Substitutions in a nanobody designed against a DUF4440 domain-containing protein

The target is a DUF4440 domain-containing protein from the Chryseobacterium group. Its binding site spans strands, helices and loops, and mixes aromatic and aliphatic side chains with polar and charged ones.

Target sequence: MGSIKLLDAYLQDNDEKIVDILQPDVSFGHSNGWIQSFEDFKKDFSSKKVTYREIQQTELSEIKKYKNTVSIRRKIKVSGTYKNQDFEMKLALLEIWIRKNAVWKLWSRQSVEIKP

Starting nanobody sequence: EVQLVESGGGLVQPGRSLTLSCAASGFTVSDYYMGWYRQAPGKQRELVAVISSASIFYADSVKGRFTISRDNAKNSIYLQMNSLRPEDTALYYCAKIEVLRFLPLRDVENYWGQGTQVTVSS

Backbone model:
């Protein structure tokens, strides 16, 4: 999916175009049960508190498509710098994409850290 | 520099209410995600509520009973706990929550207070 590569690239480069591939009601789930809203995500994205070095897809586990909806399970490796400290983590992702007006937009994402 | 001081805990009977307070110094609470966590004996620390400039989130176990709020003039957050149950017994922590955008919250990245004990017992 070309939109997945755009999502990762926009996140890596701090590109504000990321909002063009997000549903206005998108939500981001975290391991501790918190559901982060679109407005919260935009504020965090604009803060630039973290510098990403690389976001690399390491596995594409599953793609399921039904009409205008796609469910994707994939794994990524993320590295960067936060508070002058390097970090690296692996994530397992479930992403739900929907198509409206011929444009695919992310509707929901759940992430879980894969511990070494 | 960064300090979070919780207060307002105590021993209460089931069905009663408590208000927890968290005074922050060294940063402005409205600039960050702020939250309450709790840790019951023998259990892991769990998220109770999060407040940001844009939204509020509650864990399912406390929805409708607990209310998180923020007072920017006092640089403080609060947790109003109503209809308390014995299972709400825990050490309650105020947290300045660090989020790396789309990355999962890592509890080790948070700044924590010392906690305030809430005990709900007959």
């Amino acid at each position: 999916m070309g939109s997945i590569k755009l999502l990762d690239a926009y996140l890596q480069d701090n590109d504000e175009k990321i909002v063009d591939i997000l549903q206005p009601d998108v939500s981001f789930g975290h391991s501790n049960g918190w559901i982060q809203s679109f407005e919260d995500f935009k504020k965090d994205f604009s803060s630039k508190k973290v510098t990403y070095r690389e976001i690399q897809q390491t596995e594409l586990s599953e793609i399921k498509k039904y009409k205008n909806t796609v469910s994707i399970r994939r794994k990524i490796k993320v590295s960067g710098t936060y508070k002058n400290q390097d970090f690296e983590m692996k994530l397992a992702l479930l992403e739900i994409w929907i198509r409206k007006n011929a444009v695919w937009k992310l509707w929901s994402r759940q992430s879980v850290e894969i511990k070494p | 520099e960064v300090q979070l001081v919780e207060s307002g805990g105590g021993l209460v009977q089931p069905g009663r209410s408590l208000t927890l307070s968290c005074a922050a110094s060294g940063f402005t609470v409205s600039d960050y995600y702020m939250g309450w966590y709790r840790q019951a004996p023998g259990k892991q620390r769990e998220l109770v509520a999060v407040i940001s400039s844009a939204s509020i989130f509650y864990a399912d176990s406390v929805k409708g009973r607990f209310t998180i709020s923020r007072d920017n003039a006092k640089n403080s957050i609060y947790l109003q706990m109503n209809s308390l149950r014995p299972e709400d017994t825990a050490l309650y922590y105020c947290a300045k929550i660090e989020v790396l955008r789309f990355l999962p919250l890592r509890d080790v990245e948070n700044y924590w207070g010392q906690g305030t004990q809430v005990t709900v017992s007959s």

Numbering is sequential along each chain and follows no antibody scheme. At the start, binder residues from CDR1, CDR2 and the framework gather around target W34 and D40, while CDR3 extends across target F41, Y52, Y82 and L91. All structures and effects on binding described here are computed predictions, not measurements. Each mutant is made from and compared with the working design, the best variant up to that point.

1. The F to Y substitution at position 57 is predicted to reduce affinity. In CDR2, binder F57 rests against target G33, W34 and I35. The mutant cannot be placed reliably on the target, so its contacts offer no explanation, although the added hydroxyl may be hard to accommodate against this strand. F57 stays.

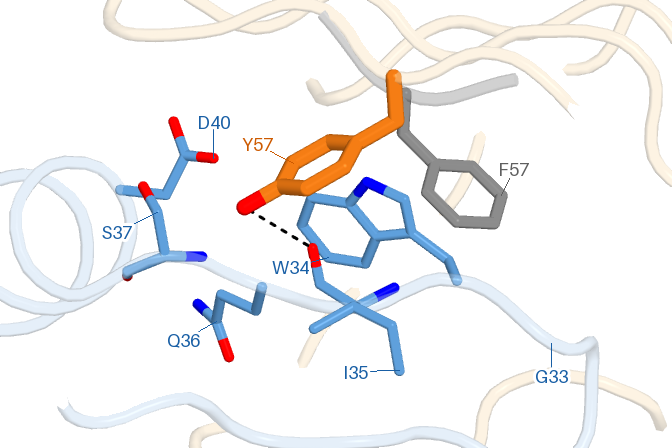
F to Y at position 57 near target G33, W34 and I35, with the old side chain gray, the new one orange and target residues blue. In every panel, a dashed line is a polar contact in that particular model; the discussion ignores those that don't recur across predictions.

2. Together, R to P at position 101 and E to Y at position 109 give a large predicted gain for binding. In CDR3, R101 hydrogen-bonds to target N14 and the F45 backbone. Proline gives up these bonds but adds contact with target F41 and a backbone hydrogen bond to Y52. Binder Y109 lies against target Y82, which the glutamate only grazes, and binder F102 gains a backbone bond to target R109. A stiffer loop and better aromatic contact may both contribute. Both substitutions enter the working design.

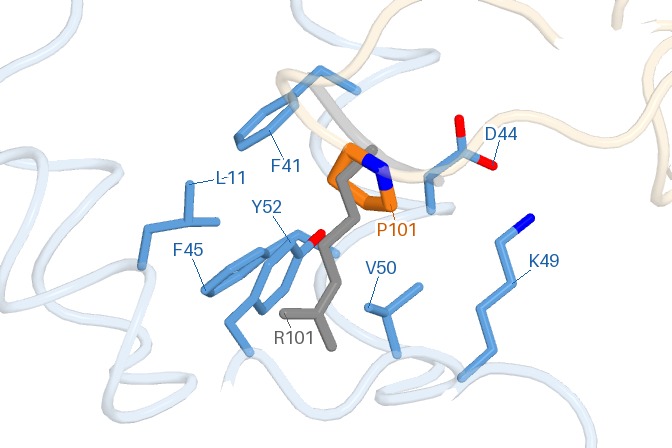
R to P at position 101, with target F41, D44, F45 and Y52.

3. For the mutant with F to T at position 57 and F to D at position 102, the computed result is a large loss of binding. Binder F102 occupies a hydrophobic pocket lined by target L7, L11, I18, L22, F28 and F41. Burying a carboxylate there is probably costly, but the mutant has no dependable bound structure, and removing the ring at 57 may matter too. Neither substitution is kept.

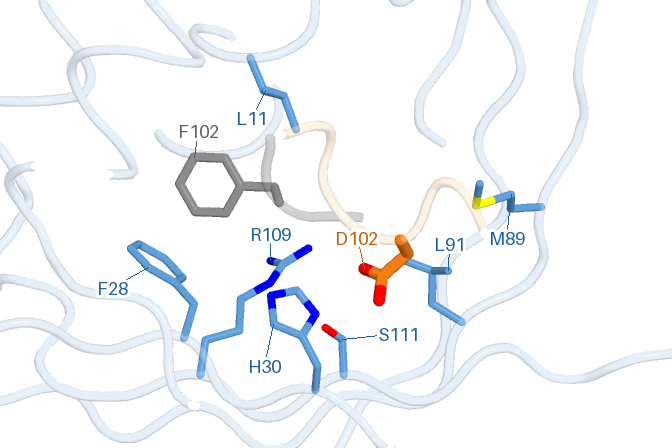
F to D at position 102, laid onto the earlier design's pose, with target L11, F28, H30 and R109.

4. With F to L at position 57, modelled binding drops sharply. Leucine touches target G33 and W34, just as phenylalanine does in the working design, so the contacts do not explain the drop. A flat ring may fit this surface better than a branched side chain. F57 is retained.

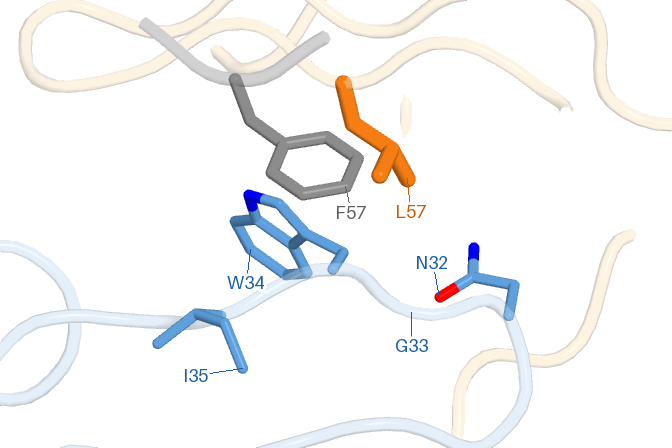
F to L at position 57, with target N32, G33, W34 and I35.

5. A to S at position 54 with L to F at position 100 reads as a loss in predicted affinity. Binder S54 hydrogen-bonds to target D40, which alanine scarcely reaches. Binder F100 keeps the leucine's contacts with target V50, Y82 and F87 and adds M89. These added contacts do not account for the loss, which cannot be assigned to either substitution. Both are set aside.

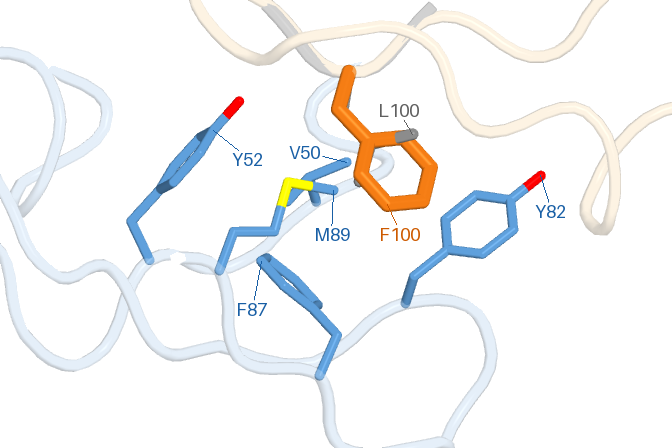
L to F at position 100, with target V50, Y82, F87 and M89.

6. The substitutions Y to G at position 32 and I to F at position 97 together enhance predicted affinity. Position 32, in CDR1, makes no lasting target contact in either form. In CDR3, F97 settles against target W34, which isoleucine only brushes. Binder Y37 also regains a hydrogen bond to target N32, while bonds to target Q36 and K83 are lost. Fuller enclosure of W34 is a plausible cause, though an indirect effect of the glycine is possible. Both substitutions are carried forward.

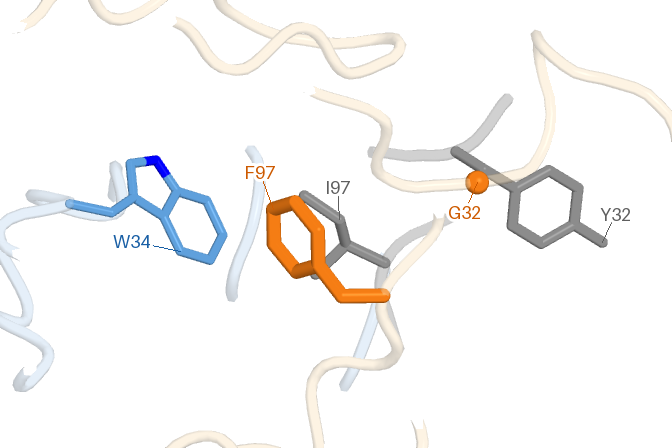
I to F at position 97 and Y to G at position 32, with target W34.

7. P to S at position 101 with Y to F at position 109 amounts to a large predicted loss for binding. Serine replaces the proline's contacts with target F41, D44, F45 and Y52 with a backbone hydrogen bond to Q36, and binder F102 loses its backbone bond to target R109. Binder F109 still meets target Y82. This suggests that the loop shifts without proline, although the two substitutions are not tested separately. The working design is unchanged.

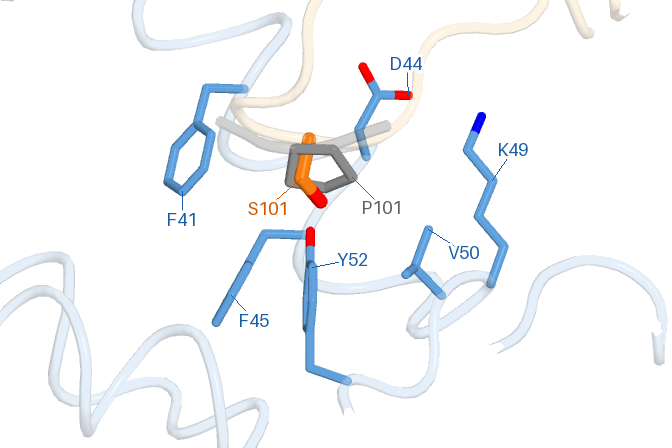
P to S at position 101, with target F41, D44, F45 and Y52.

8. For L to W at position 105, the computed result is weaker binding than in the working design. Binder L105 lies against target H30 and W34. Tryptophan keeps H30, adds a backbone hydrogen bond to it and reaches N32, but leaves W34. The bulkier side chain may fit this space less well, and L105 stays.

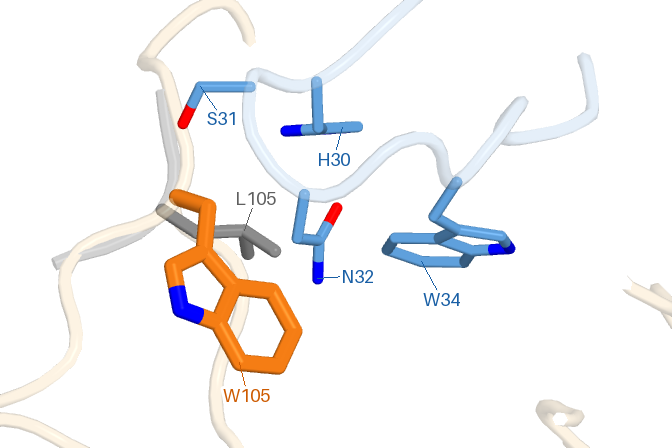
L to W at position 105, with target H30, N32 and W34.

9. With L to W at position 103 and Y to M at position 109, modelled binding falls steeply. Binder L103 sits among target Y52, V78, F87 and M89. Tryptophan reaches target L11, I55, I76 and L91 at the expense of F87 and M89, while binder M109 still touches target Y82. Elsewhere, binder F97 parts from target W34. The large indole may displace the loop, though the methionine could share responsibility. Neither is kept.

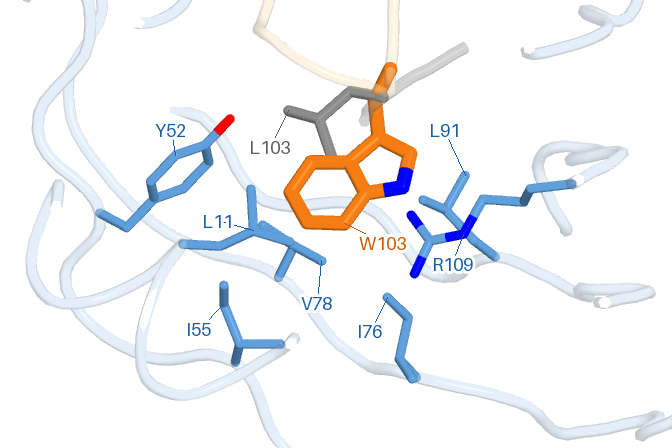
L to W at position 103, with target L11, Y52, I55, I76, V78 and L91.

10. F to M at position 102 reads as a gain in predicted affinity. Methionine retains contact with target L11, F28, F41 and R109, along with the backbone hydrogen bond to R109, but in this model no longer reaches L7, I18 or L22. No new contact explains the gain; a flexible hydrophobic chain may sit in the pocket with less strain than a ring. M102 joins the working design.

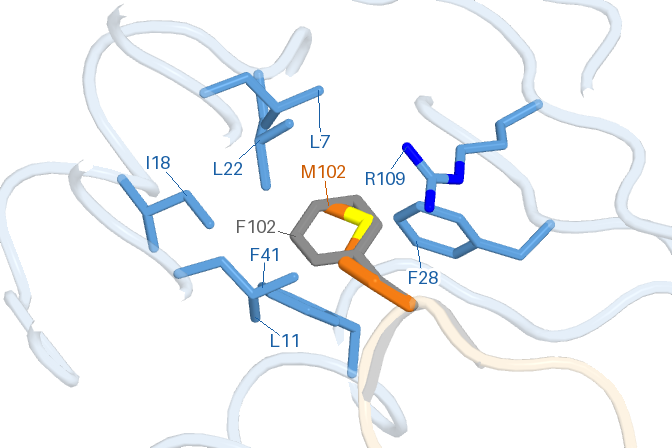
F to M at position 102, with target L11, F28, F41 and R109.

11. The V to E substitution at position 108 is predicted to be about neutral for affinity. This CDR3 valine has no persistent target contact, and glutamate only skims target K115, consistent with a position at the margin of the interface. V108 remains.

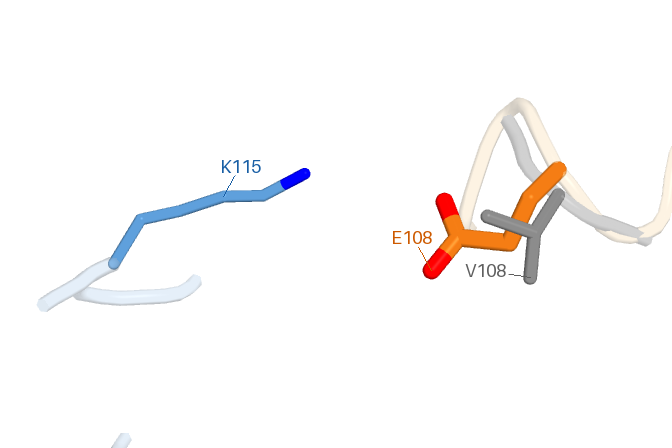
V to E at position 108, with target K115.

12. S to Y at position 52 is a large predicted loss for binding. In CDR2, the serine hydrogen-bonds to target D40. Tyrosine leans against target D40 and K43 without that bond, and binder A54 and P101 lose contact with target E39 and F41, respectively. The ring probably crowds a spot suited to a small hydrogen-bond donor. S52 is retained.

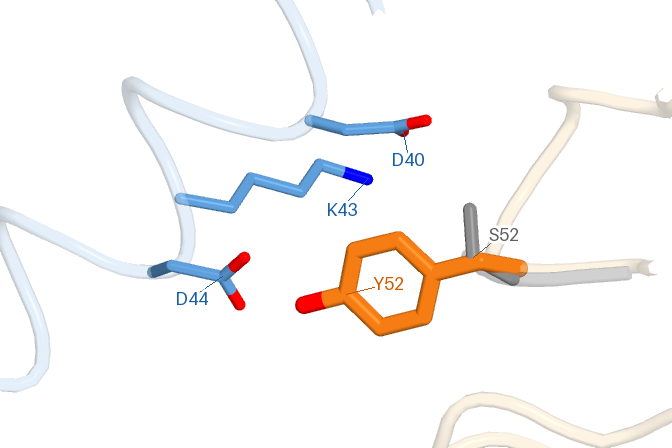
S to Y at position 52, with target D40, K43 and D44.

13. For L to T at position 100, the computed result is much weaker binding. Threonine still touches target V50 and Y82, but binder V99 loses its backbone hydrogen bond to target K49, and binder Y109 separates from target Y82. The shorter, more polar residue may fill this patch poorly and support its neighbours less well. L100 stays.

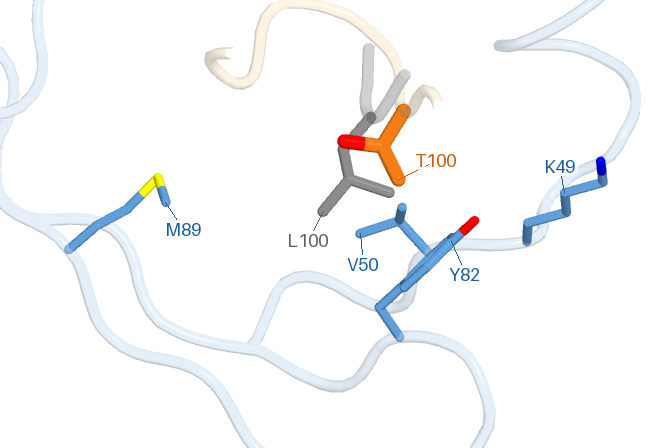
L to T at position 100, with target K49, V50 and Y82.

14. With L to G at position 105, modelled binding drops. Glycine loses target W34 and keeps only marginal contact with H30, and it may also loosen the loop. Since tryptophan also gives up W34, a mid-sized hydrophobic side chain appears best able to bridge these two target residues. The working design keeps L105.

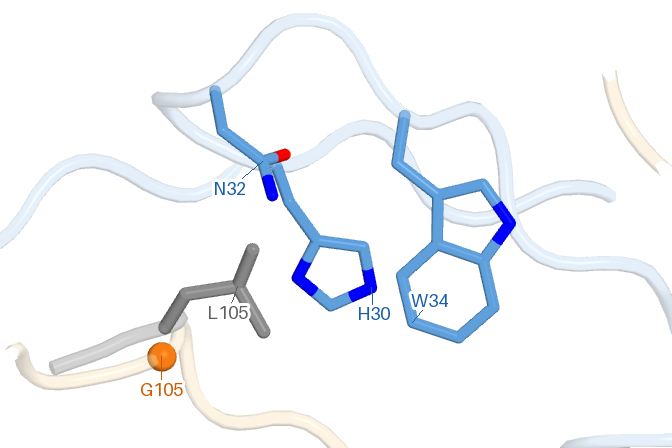
L to G at position 105, with target H30, N32 and W34.

15. Y to W at position 109 makes no real difference to predicted affinity. The binder's tyrosine contacts target Y82, whereas tryptophan lies against target F87 and M89. One nonpolar contact area seems to compensate for the other, and Y109 is kept.

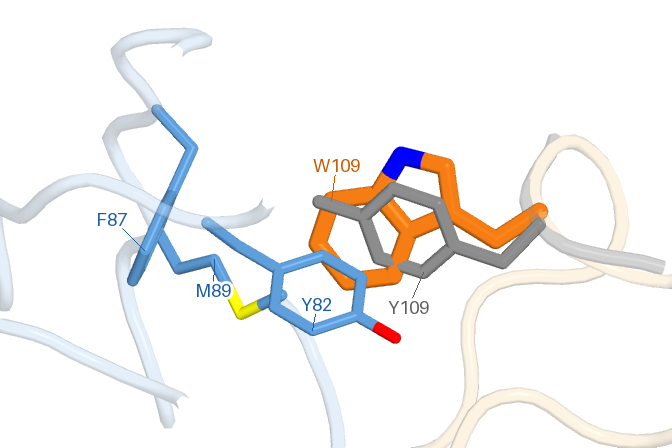
Y to W at position 109, with target Y82, F87 and M89.

16. The F to L substitution at position 57, now made in the current working design, greatly reduces predicted affinity. Phenylalanine spans target G33, W34 and I35, while leucine reaches only G33. In the binder framework, L47 also loses target W34, and Y37 loses its hydrogen bond to target N32. Taken with mutant 4, this suggests that the ring helps seat this face of the nanobody. F57 stays.

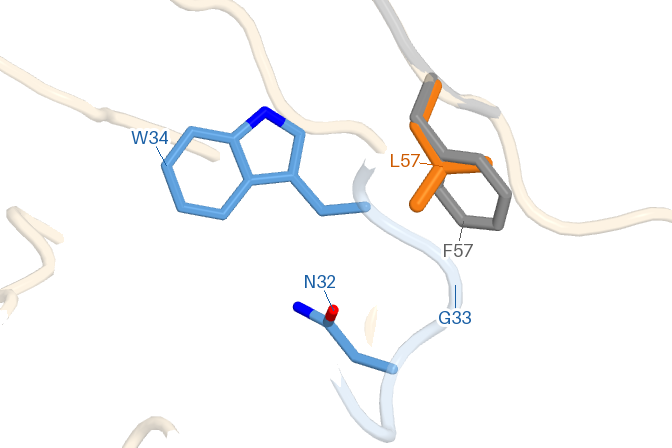
F to L at position 57, with the old binder laid onto the new pose beside target N32, G33 and W34.

17. P to D at position 104 is a predicted gain for binding. The proline rests against target M89, L91, S111 and E113. Aspartate gives up M89 and L91 but hydrogen-bonds to the target S31 side chain and to the backbone of S31 and E113. Binder Y33 also recovers its bond to target Q36. The new bonds probably outweigh the lost nonpolar contact, and D104 is adopted.

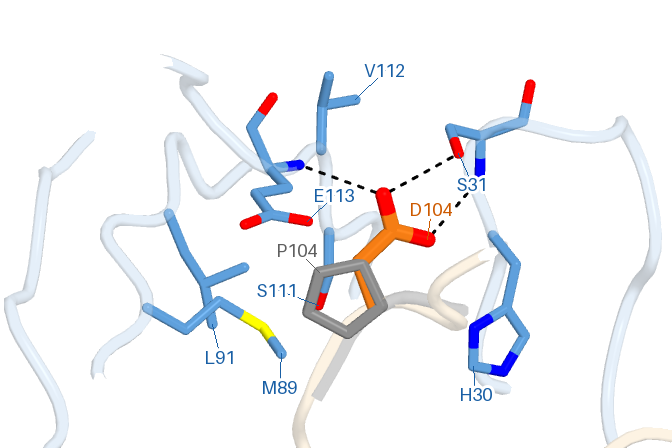
P to D at position 104, with target S31, S111, V112 and E113.

Mutant 17 is the best design overall, with a confidently modelled interface and far better predicted binding than the start. It carries Y to G at position 32, I to F at 97, R to P at 101, F to M at 102, P to D at 104 and E to Y at 109.

Final sequence: EVQLVESGGGLVQPGRSLTLSCAASGFTVSDGYMGWYRQAPGKQRELVAVISSASIFYADSVKGRFTISRDNAKNSIYLQMNSLRPEDTALYYCAKFEVLPMLDLRDVYNYWGQGTQVTVSS

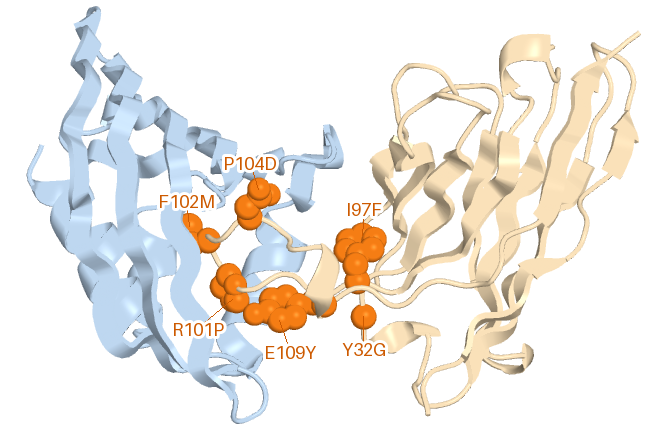
The whole final complex, with the target pale blue, the binder pale orange and side chains that differ from the start as orange spheres.

The predictions favor a binder that holds two regions of this target. Around target W34, they favor a nonpolar enclosure that includes phenylalanine at binder position 57 and leucine at 105. Phenylalanine at 97 adds to it, though its benefit is seen only together with glycine at 32. Beside this cluster, target D40 is best met by a small hydrogen-bond donor, serine at binder position 52.

In the hydrophobic region covered by CDR3, the predictions favor moderately sized nonpolar binder residues: leucine at 100, proline at 101, methionine at 102 and leucine at 103. The evidence for 101 and 103 comes only from paired substitutions. Aspartate is preferred at 104, where target hydrogen-bond partners are within reach. Binder position 109 accepts tyrosine or tryptophan about equally, and 108 tolerates a charge.

The predictions argue against replacing F57, even with tyrosine, and against a bulky ring at 52, a small polar residue at 100, or a much larger or smaller one at 105. With less certainty, they also disfavor a negative charge at 102 and aromatic residues at 100 or 103. Several larger side chains reach more target residues in mutants that rank lower, so fit appears to matter more than reach.